The target is a DUF3783 domain-containing protein from Deferribacter.

Target sequence: MSGKKVLACGLDGEQKDLLMDLCSQKGFDYIFAYRNQDDLLIKDILNGAGNFEKGDIHSEVLIMFAGAEQNEIIDFIESYKKVDLPKPLFCMVTEHNLNWSLKELLDHLVKEREEVKRYMQNRNNNK

Starting minibinder sequence: NKEEILKKAFKDFEKEFPKKLEKYEKEIEEAGDDEEKKEKIKKELDDLMEAAFQVFYNMYVMSEN

In silico complex, binder last:
């Protein structure tokens, strides 16, 4: 059975090594995507389309989960925060976003990041 | 509207988060009167909840019709 995967963008060489170590510890496979894949669909990238070596690195950091349960994702995030890695955009693969381009996904996540941050800050202030 | 969607998503998210929440609540209680340590633990929990909720919310919004 193909197991848990992480699709990652925006990490440099040392950061990629750190992510690969974390993925190995948690039982995740990994795929790195680059700016030359912006117009490719997420499903095609996950199947290896368009990436044989390396490309320009995105300015935003993406960590996208595939094939993992909620508890596994939360555990991964907890461990990720203890590693010297930049704060990423987190999301998971869905039936719908598999058909989005990488660029569309990143643009959406950037917009939604501020809404989530604002909501969580308002909740904390009202406690 | 957006705020209603966020509220619904967070309520559903909380159902899936209870084990980690218990861990952090125990750590806060064990810190006793050390307010600096309590604040650090609360910040760690808040950061984890925000990141985990980001995953759930993005899934929730992308799945909704």
């Amino acid at each position: 059975m193909s197991g848990k995967k992480v699709l990652a963008c925006g990490l440099d060489g040392e950061q990629k090594d750190l992510l690969m170590d974390l993925c190995s510890q948690k039982g995740f496979d990994y795929i790195f995507a680059y700016r030359n894949q912006d117009d490719l669909l997420i499903k095609d990238i996950l199947n290896g389309a368009g990436n044989f070596e390396k490309g320009d690195i995105h300015s935003e950091v993406l960590i996208m989960f595939a094939g993992a349960e909620q508890n596994e994702i939360i555990d991964f995030i907890e461990s990720y925060k203890k590693v010297d890695l930049p704060k990423p955009l987190f999301c998971m693969v869905t039936e719908h976003n598999l058909n989005w381009s990488l660029k569309e996904l990143l643009d959406h996540l950037v917009k939604e990041r501020e809404e989530v941050k604002r909501y969580m800050q308002n909740r904390n202030n009202n406690k | 509207n957006k705020e209603e969607i966020l509220k619904k998503a967070f309520k559903d998210f909380e159902k899936e988060f209870p084990k980690k929440l218990e861990k952090y609540e125990k750590e806060i209680e064990e810190a006793g009167d050390d307010e600096e340590k309590k604040e650090k633990i609360k910040k760690e929990l808040d950061d984890l909840m925000e990141a985990a909720f980001q995953v759930f919310y993005n899934m929730y919004v992308m799945s909704e019709n």

All structures and effects on binding described here are computed predictions, not measurements.

What happens when the binder takes the mutations Y24S and F56D? Predicted affinity falls sharply. Y24, in the first helix, hydrogen-bonds to target E78, a contact the short serine does not keep. D56, in the second helix, gains a hydrogen bond to target Q70, which F56 only grazed, but binder K20 loses its salt bridge to target D75. A weaker hold on this acidic patch may be the cost. The starting design remains the baseline.

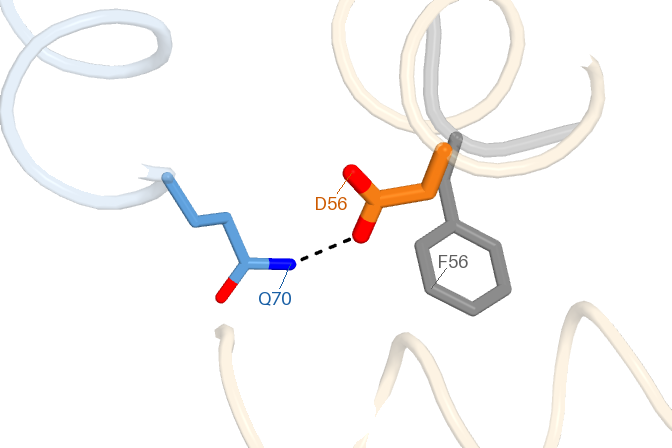
F56D is shown beside target Q70, with the old side chain gray, the new one orange and target residues blue. These views use one predicted model apiece and draw its polar contacts as dashes; the text follows the consensus of the predictions, so the two can differ.

How does a variant with M49I and A51I fare? It comes out far behind in the prediction, with no reliable bound arrangement. M49 only brushed target M120, whereas A51 sits against target F90. A branched isoleucine may not fit where alanine did, though M49I could also contribute.

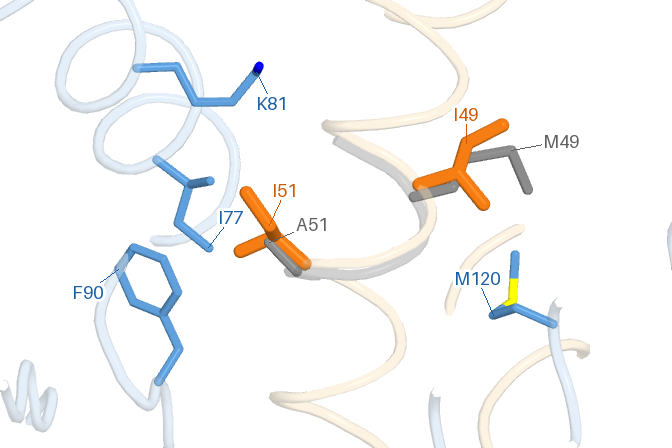
A51I and M49I are shown with target I77, K81, F90 and M120.

What do L48V and F56Y do together? They are predicted to be tolerated, with no real gain, so the baseline stays. The shorter V48 keeps leucine's contact with target E78 but loses target I77, which binder A51 now touches, perhaps compensating. Y56 is as marginal against target Q70 as the phenylalanine was.

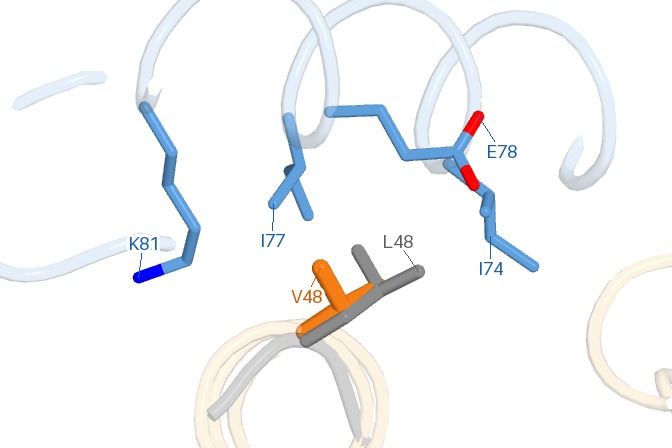
L48V is shown with target I74, I77, E78 and K81.

What is the effect of D46F with N58M? Predicted affinity rises. D46 hardly reached target N124, while F46 rests on both N124 and M120. At binder position 58, methionine gives up a hydrogen bond to the backbone of target F90, keeps the contact with L109 and adds C91 and E112. Both mutations probably bury more nonpolar surface, although their shares cannot be separated. This variant becomes the baseline.

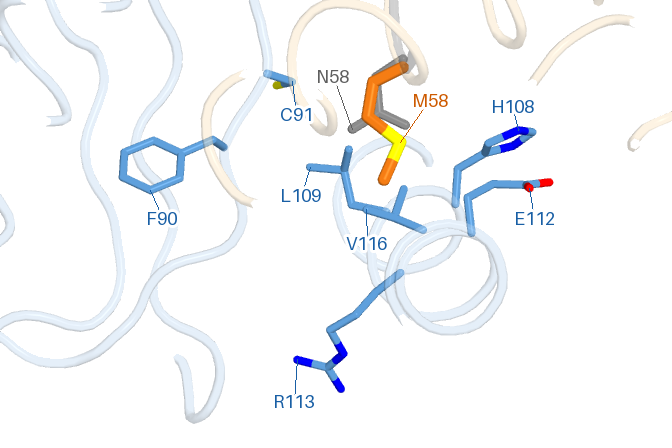
N58M is shown among target F90, C91, H108, L109, E112, R113 and V116.

How does the binder respond to L6F and M58F? The pair is predicted to impair binding. Each ring keeps its predecessor's partners: target Y119 for position 6, and target C91, L109 and E112 for position 58. Elsewhere, however, binder F10 loses target Y119 and M120, and binder F46 loses target N124. The bulkier, stiffer side chains may nudge the helices out of their fit. Neither is kept.

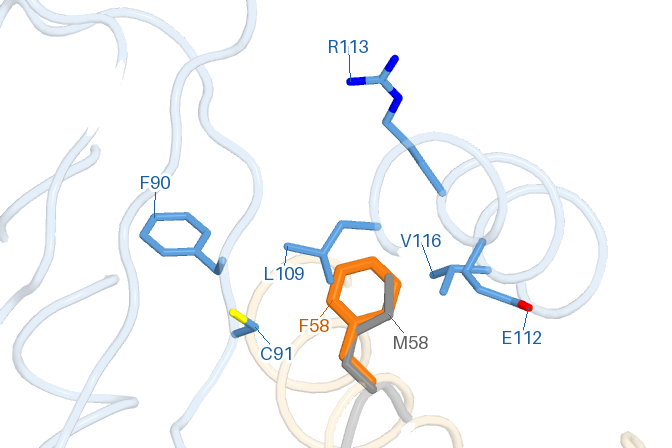
M58F is shown with target F90, C91, L109, E112, R113 and V116.

What follows from Q54V and V55I? They are predicted to be severely damaging, and the model cannot place the binder with confidence. Q54 hydrogen-bonds to the backbone of target F90, which a valine side chain cannot do. V55 nestles among target I73, F90, C91 and M92, where even one more carbon might be too much.

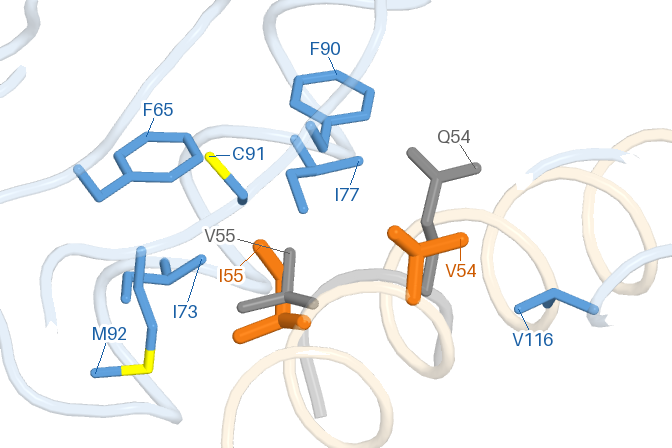
V55I and Q54V are shown with target F65, I73, I77, F90, C91, M92 and V116.

Where do F13M and Y57F leave the design? It comes out ahead in the prediction, and both mutations join the baseline. Binder position 13 has no lasting target contact before or after. F57 loses tyrosine's hydrogen bond to target E112 but still lies against E112, E115 and V116, so the hydroxyl seems dispensable. Binder E16 and A52 now touch target I74, and binder A51 reaches target I77, suggesting a subtle resettling of the helices.

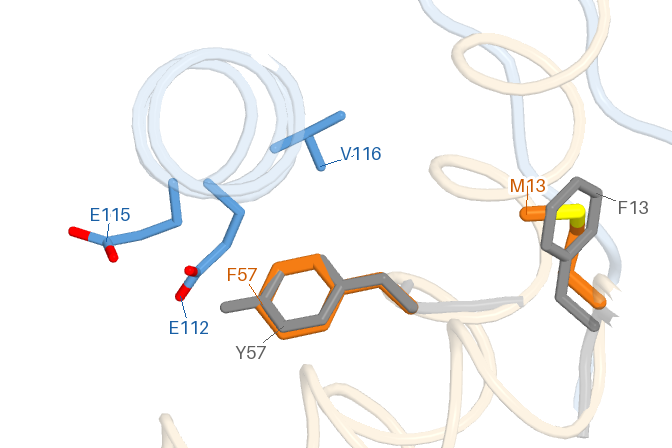
Y57F and F13M are shown with target E112, E115 and V116.

What comes of combining E50D and F53I? Predicted affinity decreases steeply. E50 forms a salt bridge with target K87 and leans on M120; the shorter aspartate loses the bridge and only skims M120. The F53 ring covers target V116, Y119 and M120, none of which isoleucine holds steadily. Both positions appear to need their reach.

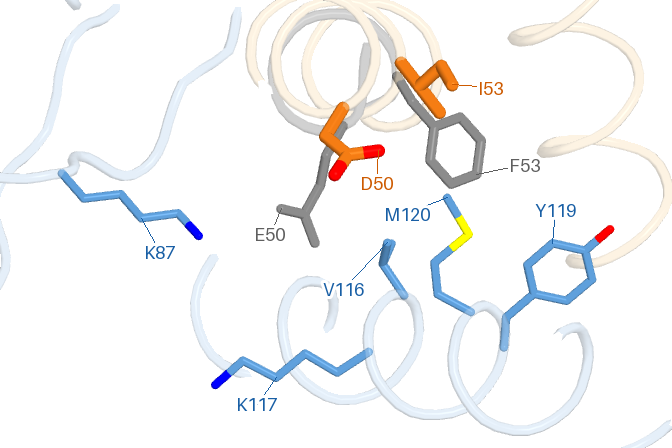
F53I and E50D are shown with target K87, V116, K117, Y119 and M120.

How do M49E and Q54R affect the complex? They are predicted to impair binding severely, leaving no dependable model of the complex. Glutamate puts a charge where M49 lightly touched target M120. Arginine replaces the glutamine that bonds to the backbone of target F90 and touches V116, and it may be too long for that space. Positions 49 and 54 have each figured in an earlier large loss, but never alone.

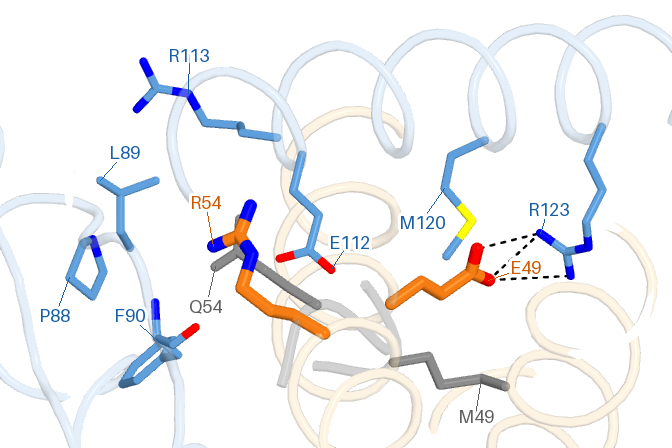
Q54R and M49E are shown with target P88, L89, F90, E112, R113, M120 and R123.

What about F10S together with F56I? The variant comes out behind in the prediction. F10 spreads across target Y119, M120 and R123, while serine offers only a hydrogen bond to Y119. I56 touches target Q70 just as F56 does in the baseline, so the missing ring at position 10 is the likelier cause.

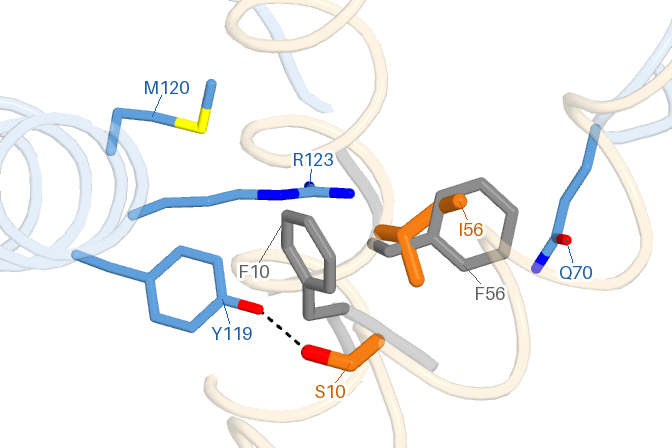
F10S and F56I are shown with target Q70, Y119, M120 and R123.

What do F53E and V55F bring? Predicted affinity falls a long way, and no credible docked arrangement emerges. F53E places a charge against the largely nonpolar patch of target V116, Y119 and M120. V55F puts a large ring into the space that valine fills among target I73, F90, C91 and M92. Either could plausibly disrupt the interface.

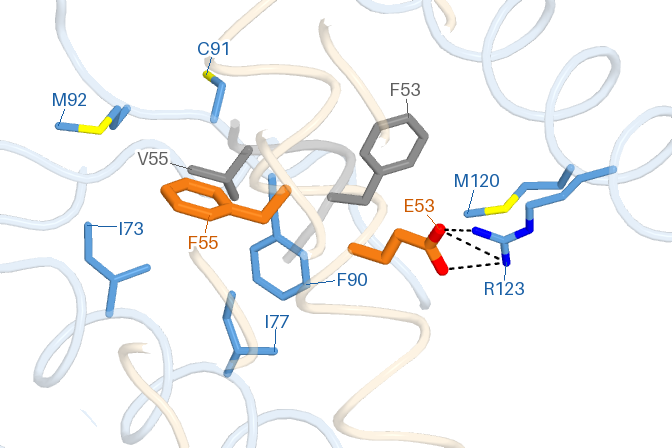
V55F and F53E are shown with target I73, I77, F90, C91, M92, M120 and R123.

How does K7V paired with L48V turn out? It is predicted to be highly damaging. V7 still touches target Y119, as lysine did. V48 again keeps target E78 and loses I77, and binder E16 and A52 come off target I74. Since L48V was tolerated with F56Y on an earlier baseline, the difference may lie in K7V, as valine is a poor helix former, or in the changed background. The contacts do not settle it.

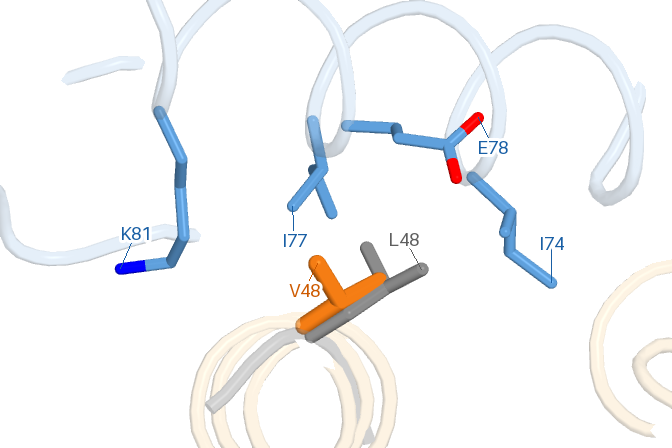
L48V is shown beside target I74, I77, E78 and K81.

What results from F10Y and A51S? The pair is predicted to be advantageous and is carried into the baseline. Y10 preserves the ring's contacts with target Y119, M120 and R123. S51 stays against target I77 and F90 and adds a hydrogen bond to K81. Gaining a polar partner with so little extra bulk is a plausible benefit, but neither mutation is tested alone.

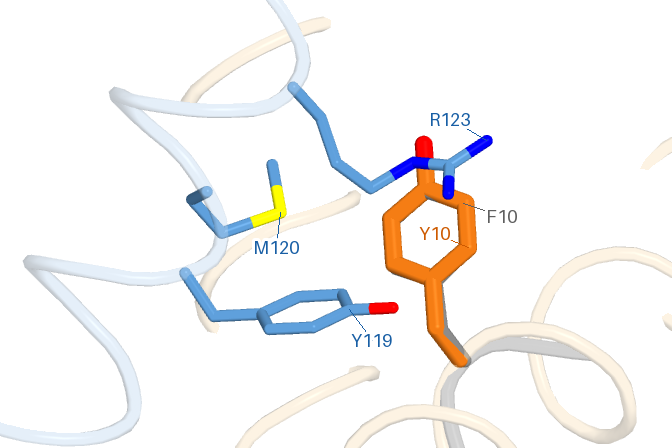
F10Y is shown with target Y119, M120 and R123.

What happens with K7D and M62A? Predicted affinity decreases. D7 hydrogen-bonds to target Y119, which K7 only grazes in this baseline. M62 reaches among target N97, W100, L105, H108 and L109, whereas alanine touches only H96. Emptying that mostly hydrophobic site probably outweighs the new bond, though K7D may share the blame.

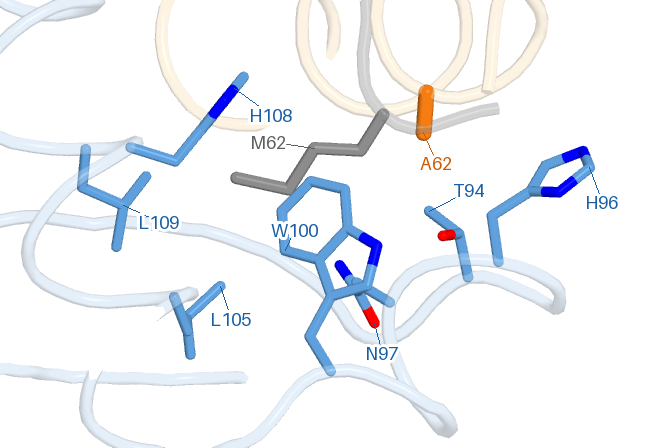
M62A is shown with target T94, H96, N97, W100, L105, H108 and L109.

How does the variant carrying K40E and S63D compare? Predicted affinity is essentially unchanged, and the baseline stands. Binder position 40 makes no persistent target contact with either charge. D63 rests on target H96, which serine only brushed, but this contact at the rim seems to add little.

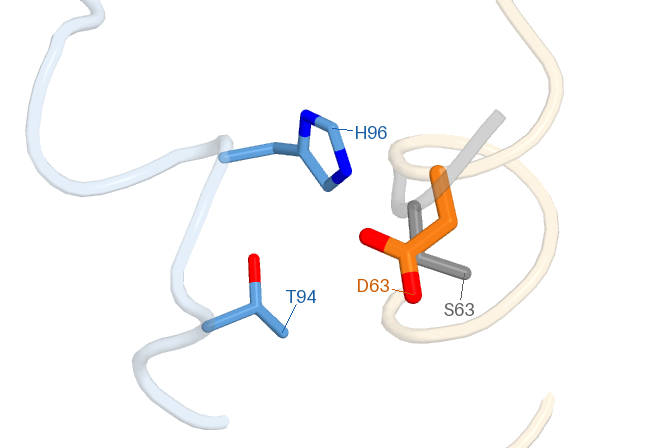
S63D is shown with target T94 and H96.

What is the outcome of F17Y with K20E? The variant lands far behind in the prediction. Y17 keeps phenylalanine's contact with target I74. K20, however, forms salt bridges with target D75 and E78, and glutamate replaces them with a negative charge close to E78. Turning attraction into repulsion is the most likely explanation.

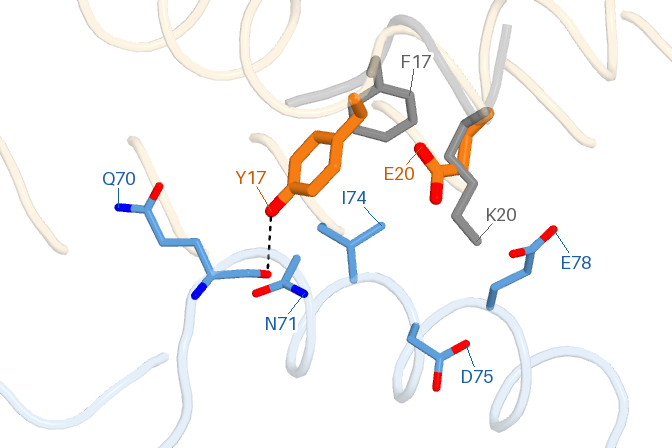
K20E and F17Y are shown with target Q70, N71, I74, D75 and E78.

How do K2Y and S51L play out? They are predicted to impair binding greatly. Y2 exchanges lysine's salt bridge with target E112 for a hydrogen bond. L51 touches target I77, K81, K87 and F90 but lacks serine's hydrogen bond to K81, while binder L48 and A52 lose target I74. As may have happened with isoleucine, a large residue at position 51 could wedge the helix away, though the lost salt bridge may matter too.

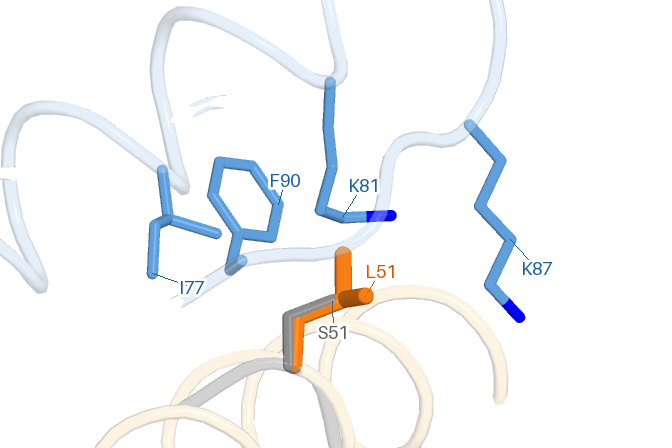
S51L is shown with target I77, K81, K87 and F90.

What do S63D and N65Q do to the binder? They are predicted to be tolerated, with no clear change, and are not adopted. D63 again settles against target H96. At the binder's tip, N65 skims target H96, and Q65 just as lightly skims target W100 and H108. This end seems too loosely engaged for these polar swaps to matter.

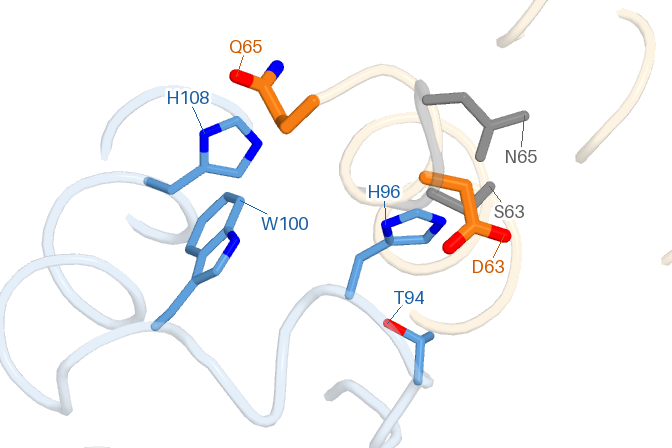
S63D and N65Q are shown with target T94, H96, W100 and H108.

The best design carries F10Y, F13M, D46F, A51S, Y57F and N58M. It comes out far ahead of the start in the prediction, with a confidently modelled interface.

Final sequence: NKEEILKKAYKDMEKEFPKKLEKYEKEIEEAGDDEEKKEKIKKELFDLMESAFQVFFMMYVMSEN

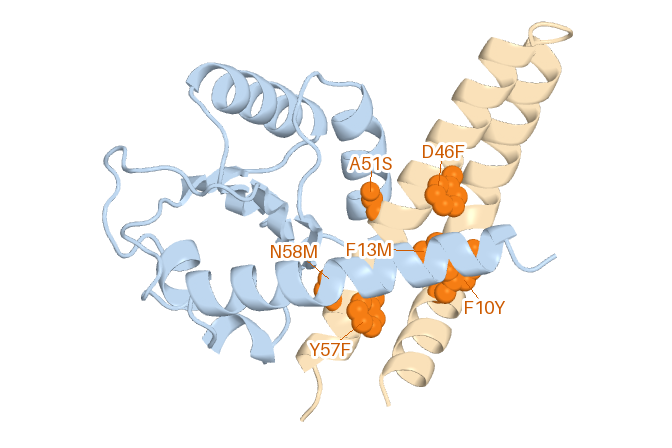
The whole final complex is shown with the target pale blue, the binder pale orange and the side chains that differ from the start as orange spheres.

What does this target want from a binder? Because mutations come in pairs, each preference is an inference, but the predictions favor a closely fitted, mostly nonpolar face on the second helix. Binder V55 fits against target I73 and the F90 to M92 strand, Q54 bonds to that strand's backbone, and a small residue at 51, such as serine, sits by target F90 and K81. Methionines suit binder positions 58 and 62, toward target L109 and W100. Aromatic rings at binder positions 10, 46, 53 and 57 cover the target helix that bears V116, Y119 and M120.

Around this core, the predictions favor complementary polar partners: binder K20 and Y24 at the acidic patch of target D75 and E78, binder K2 at target E112, and binder E50 at target K87. Binder positions 40, 63 and 65 accept the polar changes tried. The predictions argue against extra bulk at 51, 55 or 58, losing the ring at 10 or 53, shortening M62, replacing Q54 and placing a negative charge at position 20.